# Antibody variants against a putative zinc ribbon protein

A tryptophan on a helix marked the site of this series, which also took in methionines, polar helix residues and several loops. The target was a bacterial putative zinc ribbon domain-containing protein, and the binder was an antibody Fv.

Target sequence: MTTHDLHCDSCGMPIESGQYCAYCTDADGNLQAFDERFDRMVSWQSRQHPSAPREQLESETLAYMATMPAWRDHPRVAGRTA

Starting design: VH: QVQLQESGPGLVKPSETLSLTCTVSGFSGRHDDYHWVRQAPGKGLEWLGVIHYSGSTEYNTPFTSRLTISVDTSKNQFSLKLSSVTAADTAVYYCARRRFFEPLHWGQGTLVTVSS VL: EIVLTQSPDFQSVTPKEKVTITCRASQSIEIELHWYQQKPDQSPKLLIKHASLLASGIPSRFSGSGSGTDFTLTINSLEAEDAATYYCQQIFQLPLTFGQGTKLEIK

Co-folded model of the target and the binder:
Amino acid sequence: MTTHDLHCDSCGMPIESGQYCAYCTDADGNLQAFDERFDRMVSWQSRQHPSAPREQLESETLAYMATMPAWRDHPRVAGRTA
Amino acid sequence: QVQLQESGPGLVKPSETLSLTCTVSGFSGRHDDYHWVRQAPGKGLEWLGVIHYSGSTEYNTPFTSRLTISVDTSKNQFSLKLSSVTAADTAVYYCARRRFFEPLHWGQGTLVTVSS
Amino acid sequence: EIVLTQSPDFQSVTPKEKVTITCRASQSIEIELHWYQQKPDQSPKLLIKHASLLASGIPSRFSGSGSGTDFTLTINSLEAEDAATYYCQQIFQLPLTFGQGTKLEIK
């Protein structure tokens, strides 16, 4: 594994080192809460898909977070069915 | 690793519709969006639009009346149609894929010439 | 629409020298700026992602810096093969936009 292929375990953002990107951590360097990350990732998606209904973006964001190492076992995503 | 390949006619007559298809290896659709970008000879890069795997589209303002982007998940393809073309639409057309925060992954590009 | 303005438009450079290209965004794009190299008759090739991360397979003489509105691509010791046109691109929001390009030639 090279450092230029490293990705944040929370959101998938490319990073140079560590487990999480700066966007996903608080001032103490700890991973932010699930709901905070969820809301921020939905906001990113809404800038990329301004015509898409918010409910769709939320559902897709949960599906994406279910693929992330930090969140795949979280109650909001692990028991989720399509 | 994903690969993208543009295909379609290299020559289109003025006033007709330019039609291109992008075939995507490993087409998941679920977390990806699919873009078209073009570059006229000797000019810069111009983003045309994007389709989300759900079918939602966004078009660059100059193209909203002429551009249609569509996806066919059964064929692992997405397509571009640009109507009423003129010589100004002569360009290399690129398809591209992006997953969330990652950079665009580009196809090889295909030259389309609009000429009588 | 976020406008990206590159500087300079054109530069003739001696091999082994340091080259700096700038890209200025009309509003903050955080770190969502990528740099591409394009040689004649080729598709754009990713050099730097997210302002500062070197893309796979790109020589370490290339580097990127900046955040917000002001970004820089640096080639630390120019090689003849670096003659190309360089573009910045933002992915912060739609429409996706590119800088107008910077053409580098070798003296």

Every structure and outcome here came from prediction, and no affinity was measured. Numbering runs sequentially along each chain rather than by an antibody scheme, and binder residues are marked heavy or light. Each variant was built on and compared with the parent, the best design up to that point.

## Heavy Arg98 to Gln

Replacing heavy Arg98 with Gln in CDR-H3 was predicted to diminish binding. The arginine had rested against target Gln48 and hydrogen bonded to it, whereas the glutamine only grazed target Trp44. Light Glu32 also lost its contact with that tryptophan. Glutamine can form hydrogen bonds too, but it probably lacked the reach.

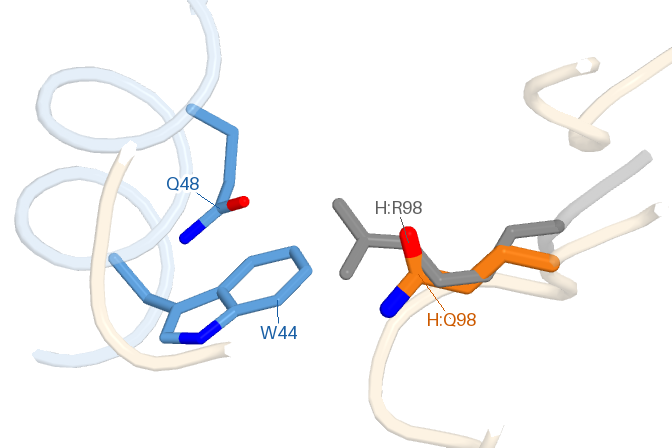
Heavy Arg98 to Gln, with the old side chain in gray, the new one in orange, and target Trp44 and Gln48 in blue. These views use one predicted model apiece and draw its polar contacts as dashes; only those that persist from model to model count as bonds in the text.

## Light Gln93 to Glu

Light Gln93 to Glu, in CDR-L3, was expected neither to help nor to hurt. Both side chains lay against target Arg47, and the new negative charge formed no salt bridge with it. Light Glu32 came away from target Trp44, and the parent was kept.

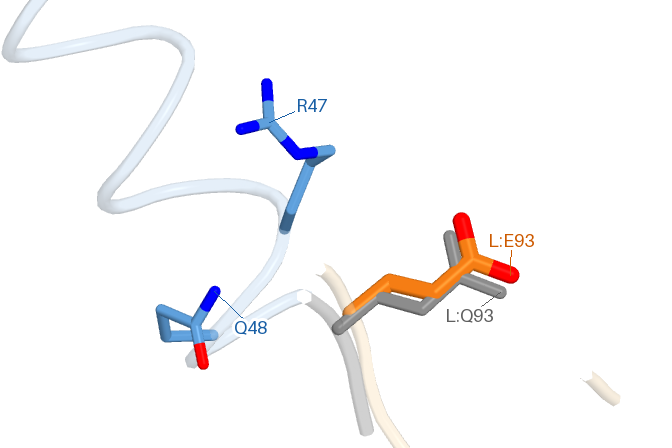
Light Gln93 to Glu beside target Arg47 and Gln48.

## Light Ser56 to Asp

The variant with light Ser56 to Asp in CDR-L2 matched the parent in silico and was not adopted. Serine had touched target His4, while aspartate sat near target Asp5, another acid. Any repulsion seemed to cost little, perhaps because solvent screened it.

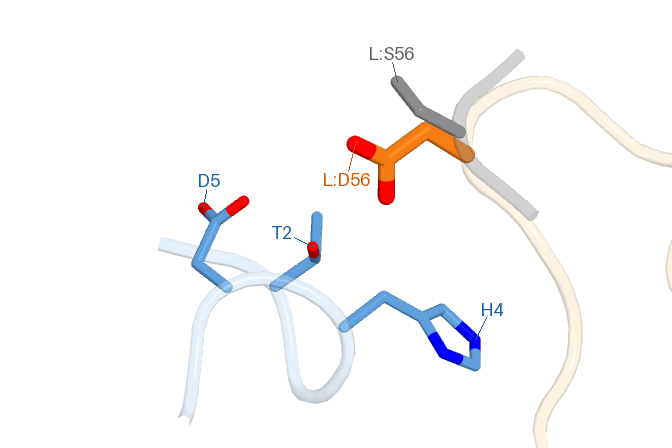
Light Ser56 to Asp with target Thr2, His4 and Asp5.

## Light His50 to Thr and Leu94 to Glu

Together, light His50 to Thr in CDR-L2 and Leu94 to Glu in CDR-L3 were expected to reduce affinity. The histidine ring had covered target Met13 and Pro14, but the smaller threonine only brushed the methionine. Glutamate kept leucine's contact with target Gln48.

Elsewhere, heavy Arg98 met target Trp44, and light Glu32 traded its packing on that residue for a hydrogen bond to it and a salt bridge with target Arg47. Uncovering the nonpolar loop residues may have outweighed these gains, although neither replacement was tested alone.

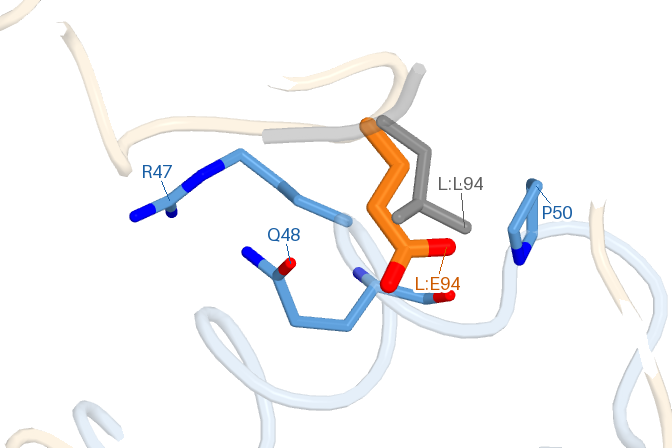
Light Leu94 to Glu with target Arg47, Gln48 and Pro50.

## Heavy His52 to Phe and Phe100 to Pro

A variant combining heavy His52 to Phe in CDR-H2 with Phe100 to Pro in CDR-H3 outperformed the parent in silico and took its place. Heavy Phe52 stayed against target His49 but gave up histidine's packing and hydrogen bond with target Glu60. Proline left target Gln45 and remained on target Tyr64, which heavy Phe101 now also reached.

These changes, mostly losses, did not explain the result. Proline restricts the backbone and may have held CDR-H3 in a suitable shape.

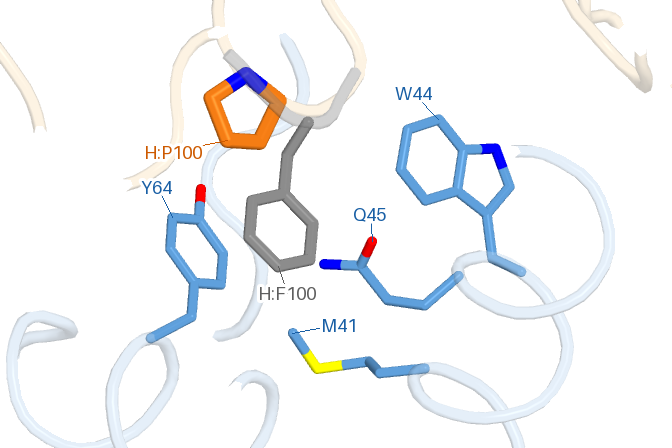
Heavy Phe100 to Pro among target Met41, Trp44, Gln45 and Tyr64.

## Heavy Tyr53 to Arg and Glu58 to Tyr, light Lys49 to Leu

With heavy Tyr53 to Arg and Glu58 to Tyr in CDR-H2, plus light Lys49 to Leu in the framework, the Fv was predicted to bind more weakly. Heavy position 53 had no consistent target contact in either design, and light position 49 touched target Pro14 in both.

The clearest loss was at heavy 58. Glutamate had hydrogen bonded to the backbone and side chain of target Ser51 while lying along His49 and Pro50, and tyrosine kept only the proline contact. This was a plausible cause, though heavy Phe101 also lost target Tyr64.

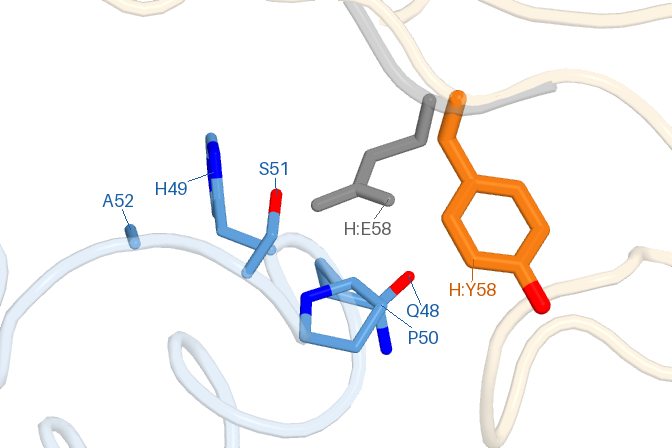
Heavy Glu58 to Tyr along target His49, Pro50 and Ser51.

## Heavy Glu102 to His

Heavy Glu102 to His, in CDR-H3, was predicted to boost binding and was carried forward. Histidine preserved the hydrogen bond to target His7 and the contact with target Pro14, and it additionally packed against the His7 residue. The benefit could have come from that closer fit, from removing a negative charge, or both.

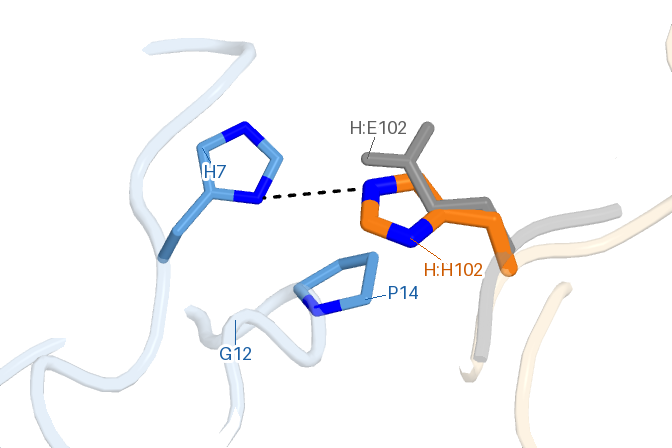
Heavy Glu102 to His with target His7, Gly12 and Pro14.

## Heavy His102 to Arg

Changing heavy His102 to Arg left predicted binding about the same, so histidine stayed. Arginine retained the contacts with target His7 and Pro14 and added a hydrogen bond to the backbone of target Gly12. The position appeared to accept hydrogen bond donors of quite different shapes.

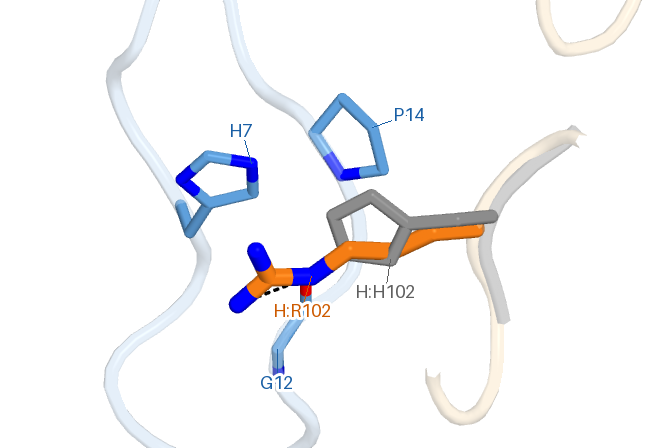
Heavy His102 to Arg with target His7, Gly12 and Pro14.

## Light Gln93 to Glu on the updated parent

Tried on this parent, light Gln93 to Glu again made no clear difference in silico and was left out. Glutamate leaned on target Arg47 as glutamine had. Being near an opposite charge was evidently not enough to produce a salt bridge.

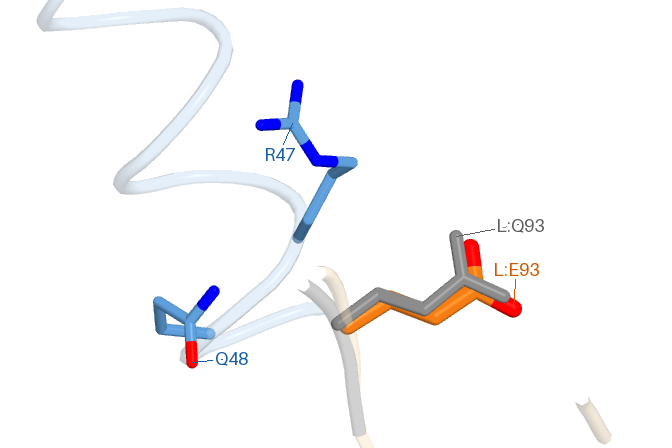
Light Gln93 to Glu next to target Arg47 and Gln48.

## Heavy Phe101 to Tyr

The CDR-H3 replacement of heavy Phe101 to Tyr was expected to enhance affinity, and this variant became the parent. Both rings nestled among target Cys11, Met13, Met41, Trp44 and Tyr64, a largely hydrophobic group whose sulfur atoms and rings suit an aromatic partner. Light Leu53 gained contact with target Ile15, while heavy Arg98 lost target Trp44. The added hydroxyl showed no hydrogen bond to the target, so the reason for the gain remained unclear.

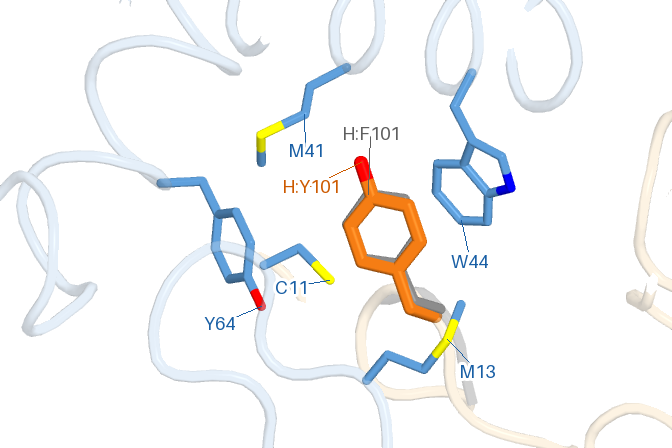
Heavy Phe101 to Tyr among target Cys11, Met13, Met41, Trp44 and Tyr64.

## Heavy Phe52 to Arg and Glu58 to Asp, light Leu53 to Ile

No clear change in affinity was expected from heavy Phe52 to Arg and Glu58 to Asp combined with light Leu53 to Ile in CDR-L2. Arginine added hydrogen bonds to target His49 and the Gln48 backbone. Heavy Ser56 also bonded to target His49, and light Ser56 touched target His4.

On the other side, the shorter aspartate lost target His49 and the bond to the Ser51 backbone. Isoleucine kept target Glu16 but left Pro14 and Ile15, and light Glu30 lost its hydrogen bond to target Tyr23. Gains and losses may have cancelled, and the parent stood.

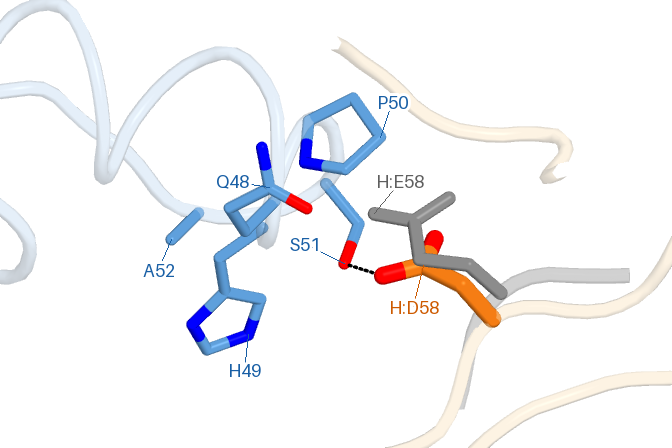
Heavy Glu58 to Asp along target His49, Pro50 and Ser51.

## Heavy Pro100 to Phe

Returning heavy Pro100 to Phe gave a variant that underperformed in silico. Phenylalanine touched more of the target, adding Met41, Trp44 and Gln45 to Tyr64, and its CDR-H3 neighbours picked up contacts too. However, heavy Tyr101 lost target Tyr64, and heavy Glu58 lost target His49 and its bond to the Ser51 backbone.

This comparison isolated the preference for proline. The bulky ring probably shifted how the heavy loops sat on the target.

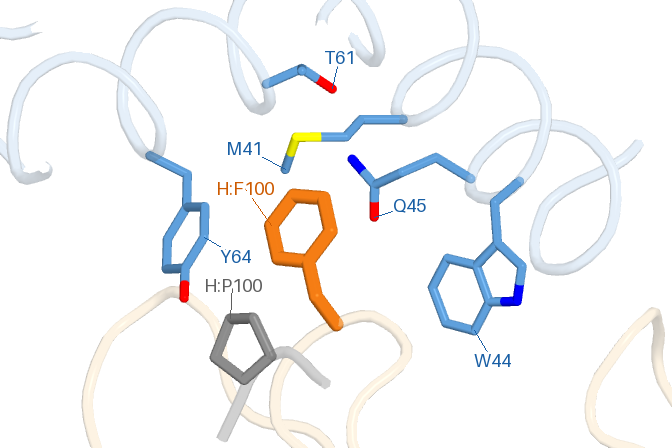
Heavy Pro100 to Phe with target Met41, Trp44, Gln45, Thr61 and Tyr64.

## Heavy Phe52 to Gln and His102 to Asn, light Ile91 to Thr

The variant carrying heavy Phe52 to Gln, heavy His102 to Asn and light Ile91 to Thr was predicted to bind more tightly and became the parent. Glutamine hydrogen bonded to target His49 as well as resting on it. Asparagine no longer packed against target His7 but still bonded to it, kept Pro14 and gained a bond to the Gly12 backbone. Light position 91, in CDR-L3, bonded to target Gln48 through its backbone as before.

Heavy Arg98 and Pro100 both reached target Trp44, and heavy Arg99 bonded to target His7, although light Glu30 lost its bond to target Tyr23. Better polar pairing was a likely contributor, but no single replacement could be credited.

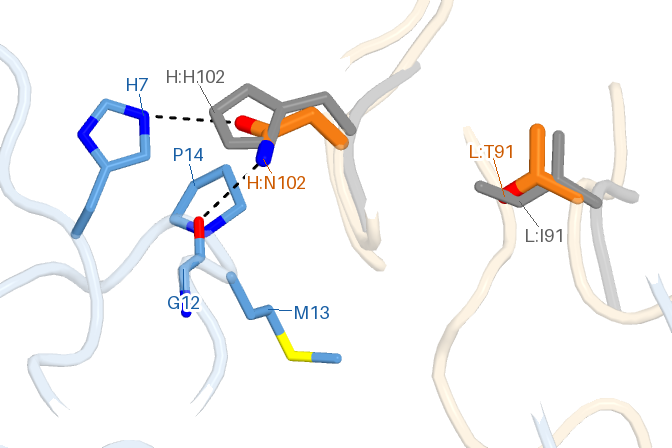
Heavy His102 to Asn and light Ile91 to Thr, with target His7, Gly12, Met13 and Pro14.

## Heavy Asp33 to Glu and Tyr101 to Met

Heavy Asp33 to Glu in CDR-H1, paired with heavy Tyr101 to Met, was expected to hurt. The acid made only glancing contact either way, first with target His49 and then with Trp44 and Gln48. Methionine kept target Cys11, Met13 and Trp44 but missed Met41 and Tyr64. Its slender chain likely filled the hydrophobic patch less well than a ring, though the two effects were not separated.

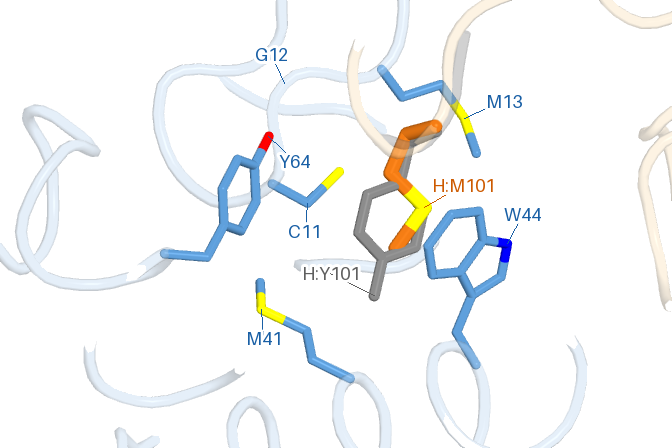
Heavy Tyr101 to Met among target Cys11, Met13, Met41, Trp44 and Tyr64.

## Heavy His31 to Val

Heavy His31 to Val, in CDR-H1, performed on a par with the parent in silico and was not kept. Valine stayed on target Tyr64 and exchanged Ala63 for Ala82. Hydrogen bonds appeared from heavy Ser56 to target Gln56 and from the heavy Pro100 backbone to target Tyr64, while the bond from heavy Arg99 to target His7 disappeared. The histidine ring seemed dispensable here.

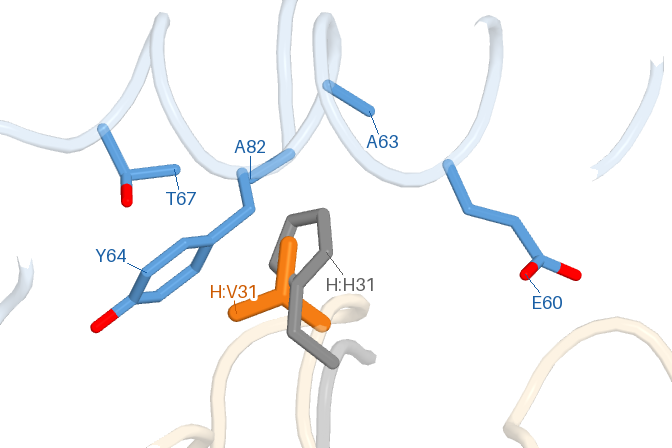
Heavy His31 to Val with target Ala63, Tyr64 and Ala82.

## Light Gln93 to Glu and Leu96 to Phe

Light Gln93 to Glu and Leu96 to Phe, both in CDR-L3, left expected affinity essentially unchanged, and the parent remained. The contact with target Arg47 persisted, and phenylalanine merely skimmed target Gln48 where leucine had no stable contact. New packing of heavy Glu58 on target Ser51 and light Leu94 on target Pro50 brought no evident advantage.

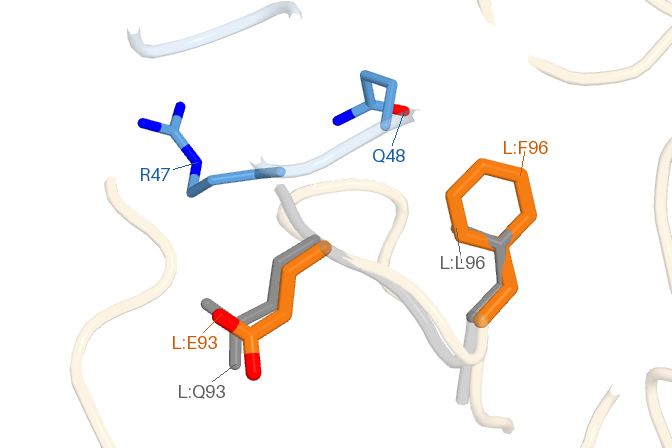
Light Gln93 to Glu and Leu96 to Phe with target Arg47 and Gln48.

## Heavy Asn102 to Asp, light Ser56 to Gly and Phe92 to Asn

The combination of heavy Asn102 to Asp with light Ser56 to Gly and Phe92 to Asn was predicted to diminish binding. Aspartate stayed on target Pro14 but lost the hydrogen bonds to His7 and the Gly12 backbone, plausibly because it lacks asparagine's donor group. Light Asn92, in CDR-L3, kept the backbone bonds to target Arg47 and Gln48 without the ring's packing on the arginine. Glycine removed only faint contacts with target Thr2 and Asp5.

Heavy Tyr101 also lost target Tyr64 and light Leu53 lost target Ile15, while light Glu32 gained a salt bridge with target Arg47. The decline could not be assigned to one replacement.

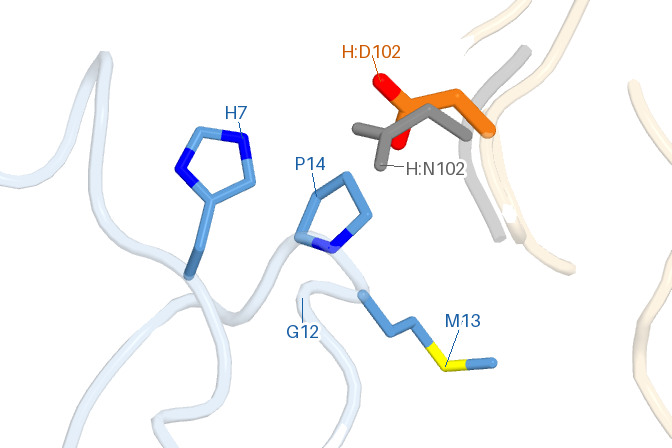
Heavy Asn102 to Asp with target His7, Gly12, Met13 and Pro14.

## The best design

The best design far outperformed the start in silico. It carried heavy His52 to Gln, Phe100 to Pro, Phe101 to Tyr and Glu102 to Asn, together with light Ile91 to Thr.

Final design: VH: QVQLQESGPGLVKPSETLSLTCTVSGFSGRHDDYHWVRQAPGKGLEWLGVIQYSGSTEYNTPFTSRLTISVDTSKNQFSLKLSSVTAADTAVYYCARRRPYNPLHWGQGTLVTVSS VL: EIVLTQSPDFQSVTPKEKVTITCRASQSIEIELHWYQQKPDQSPKLLIKHASLLASGIPSRFSGSGSGTDFTLTINSLEAEDAATYYCQQTFQLPLTFGQGTKLEIK

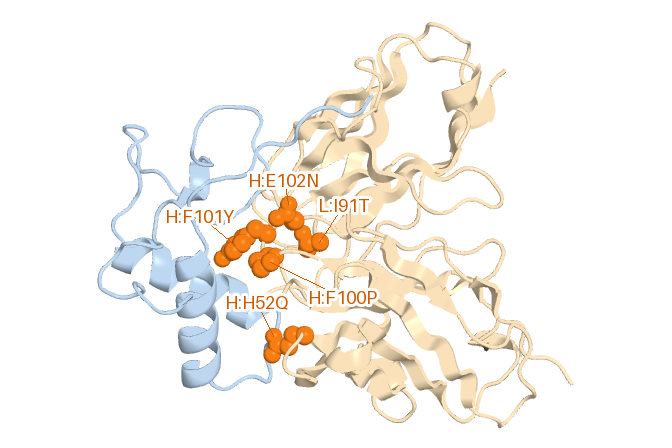
The whole final complex, with the target in pale blue, the binder in pale orange and side chains that differ from the start as orange spheres.

## What this target wants from a binder

The predictions favored an interface built around CDR-H3. Heavy 101 did best with an aromatic ring, tyrosine over phenylalanine, on the hydrophobic patch around target Trp44. Beside it, they preferred proline at heavy 100 and a long arginine at heavy 98 reaching target Gln48. Heavy 102 suited a hydrogen bond donor such as Asn, His or Arg facing target His7.

Around this core, the favored design paired heavy Gln52 with target His49 and heavy Glu58 with target Ser51. Light His50 covered target Met13 and Pro14, light Phe92 lay on target Arg47, and the CDR-L3 backbone bonded to target Arg47 and Gln48. Support for these choices came only from combined replacements. Heavy 31 and light 56 and 93 tolerated their single replacements without benefit.

The predictions argued against an acid at heavy 102, a bulky ring at heavy 100 and shortening heavy 98 to glutamine. Less directly, they disfavored removing the rings at heavy 101 or light 50 and 92, or giving up the hydrogen bonds at heavy 58 altogether. Extra contacts alone did not reliably improve predicted binding.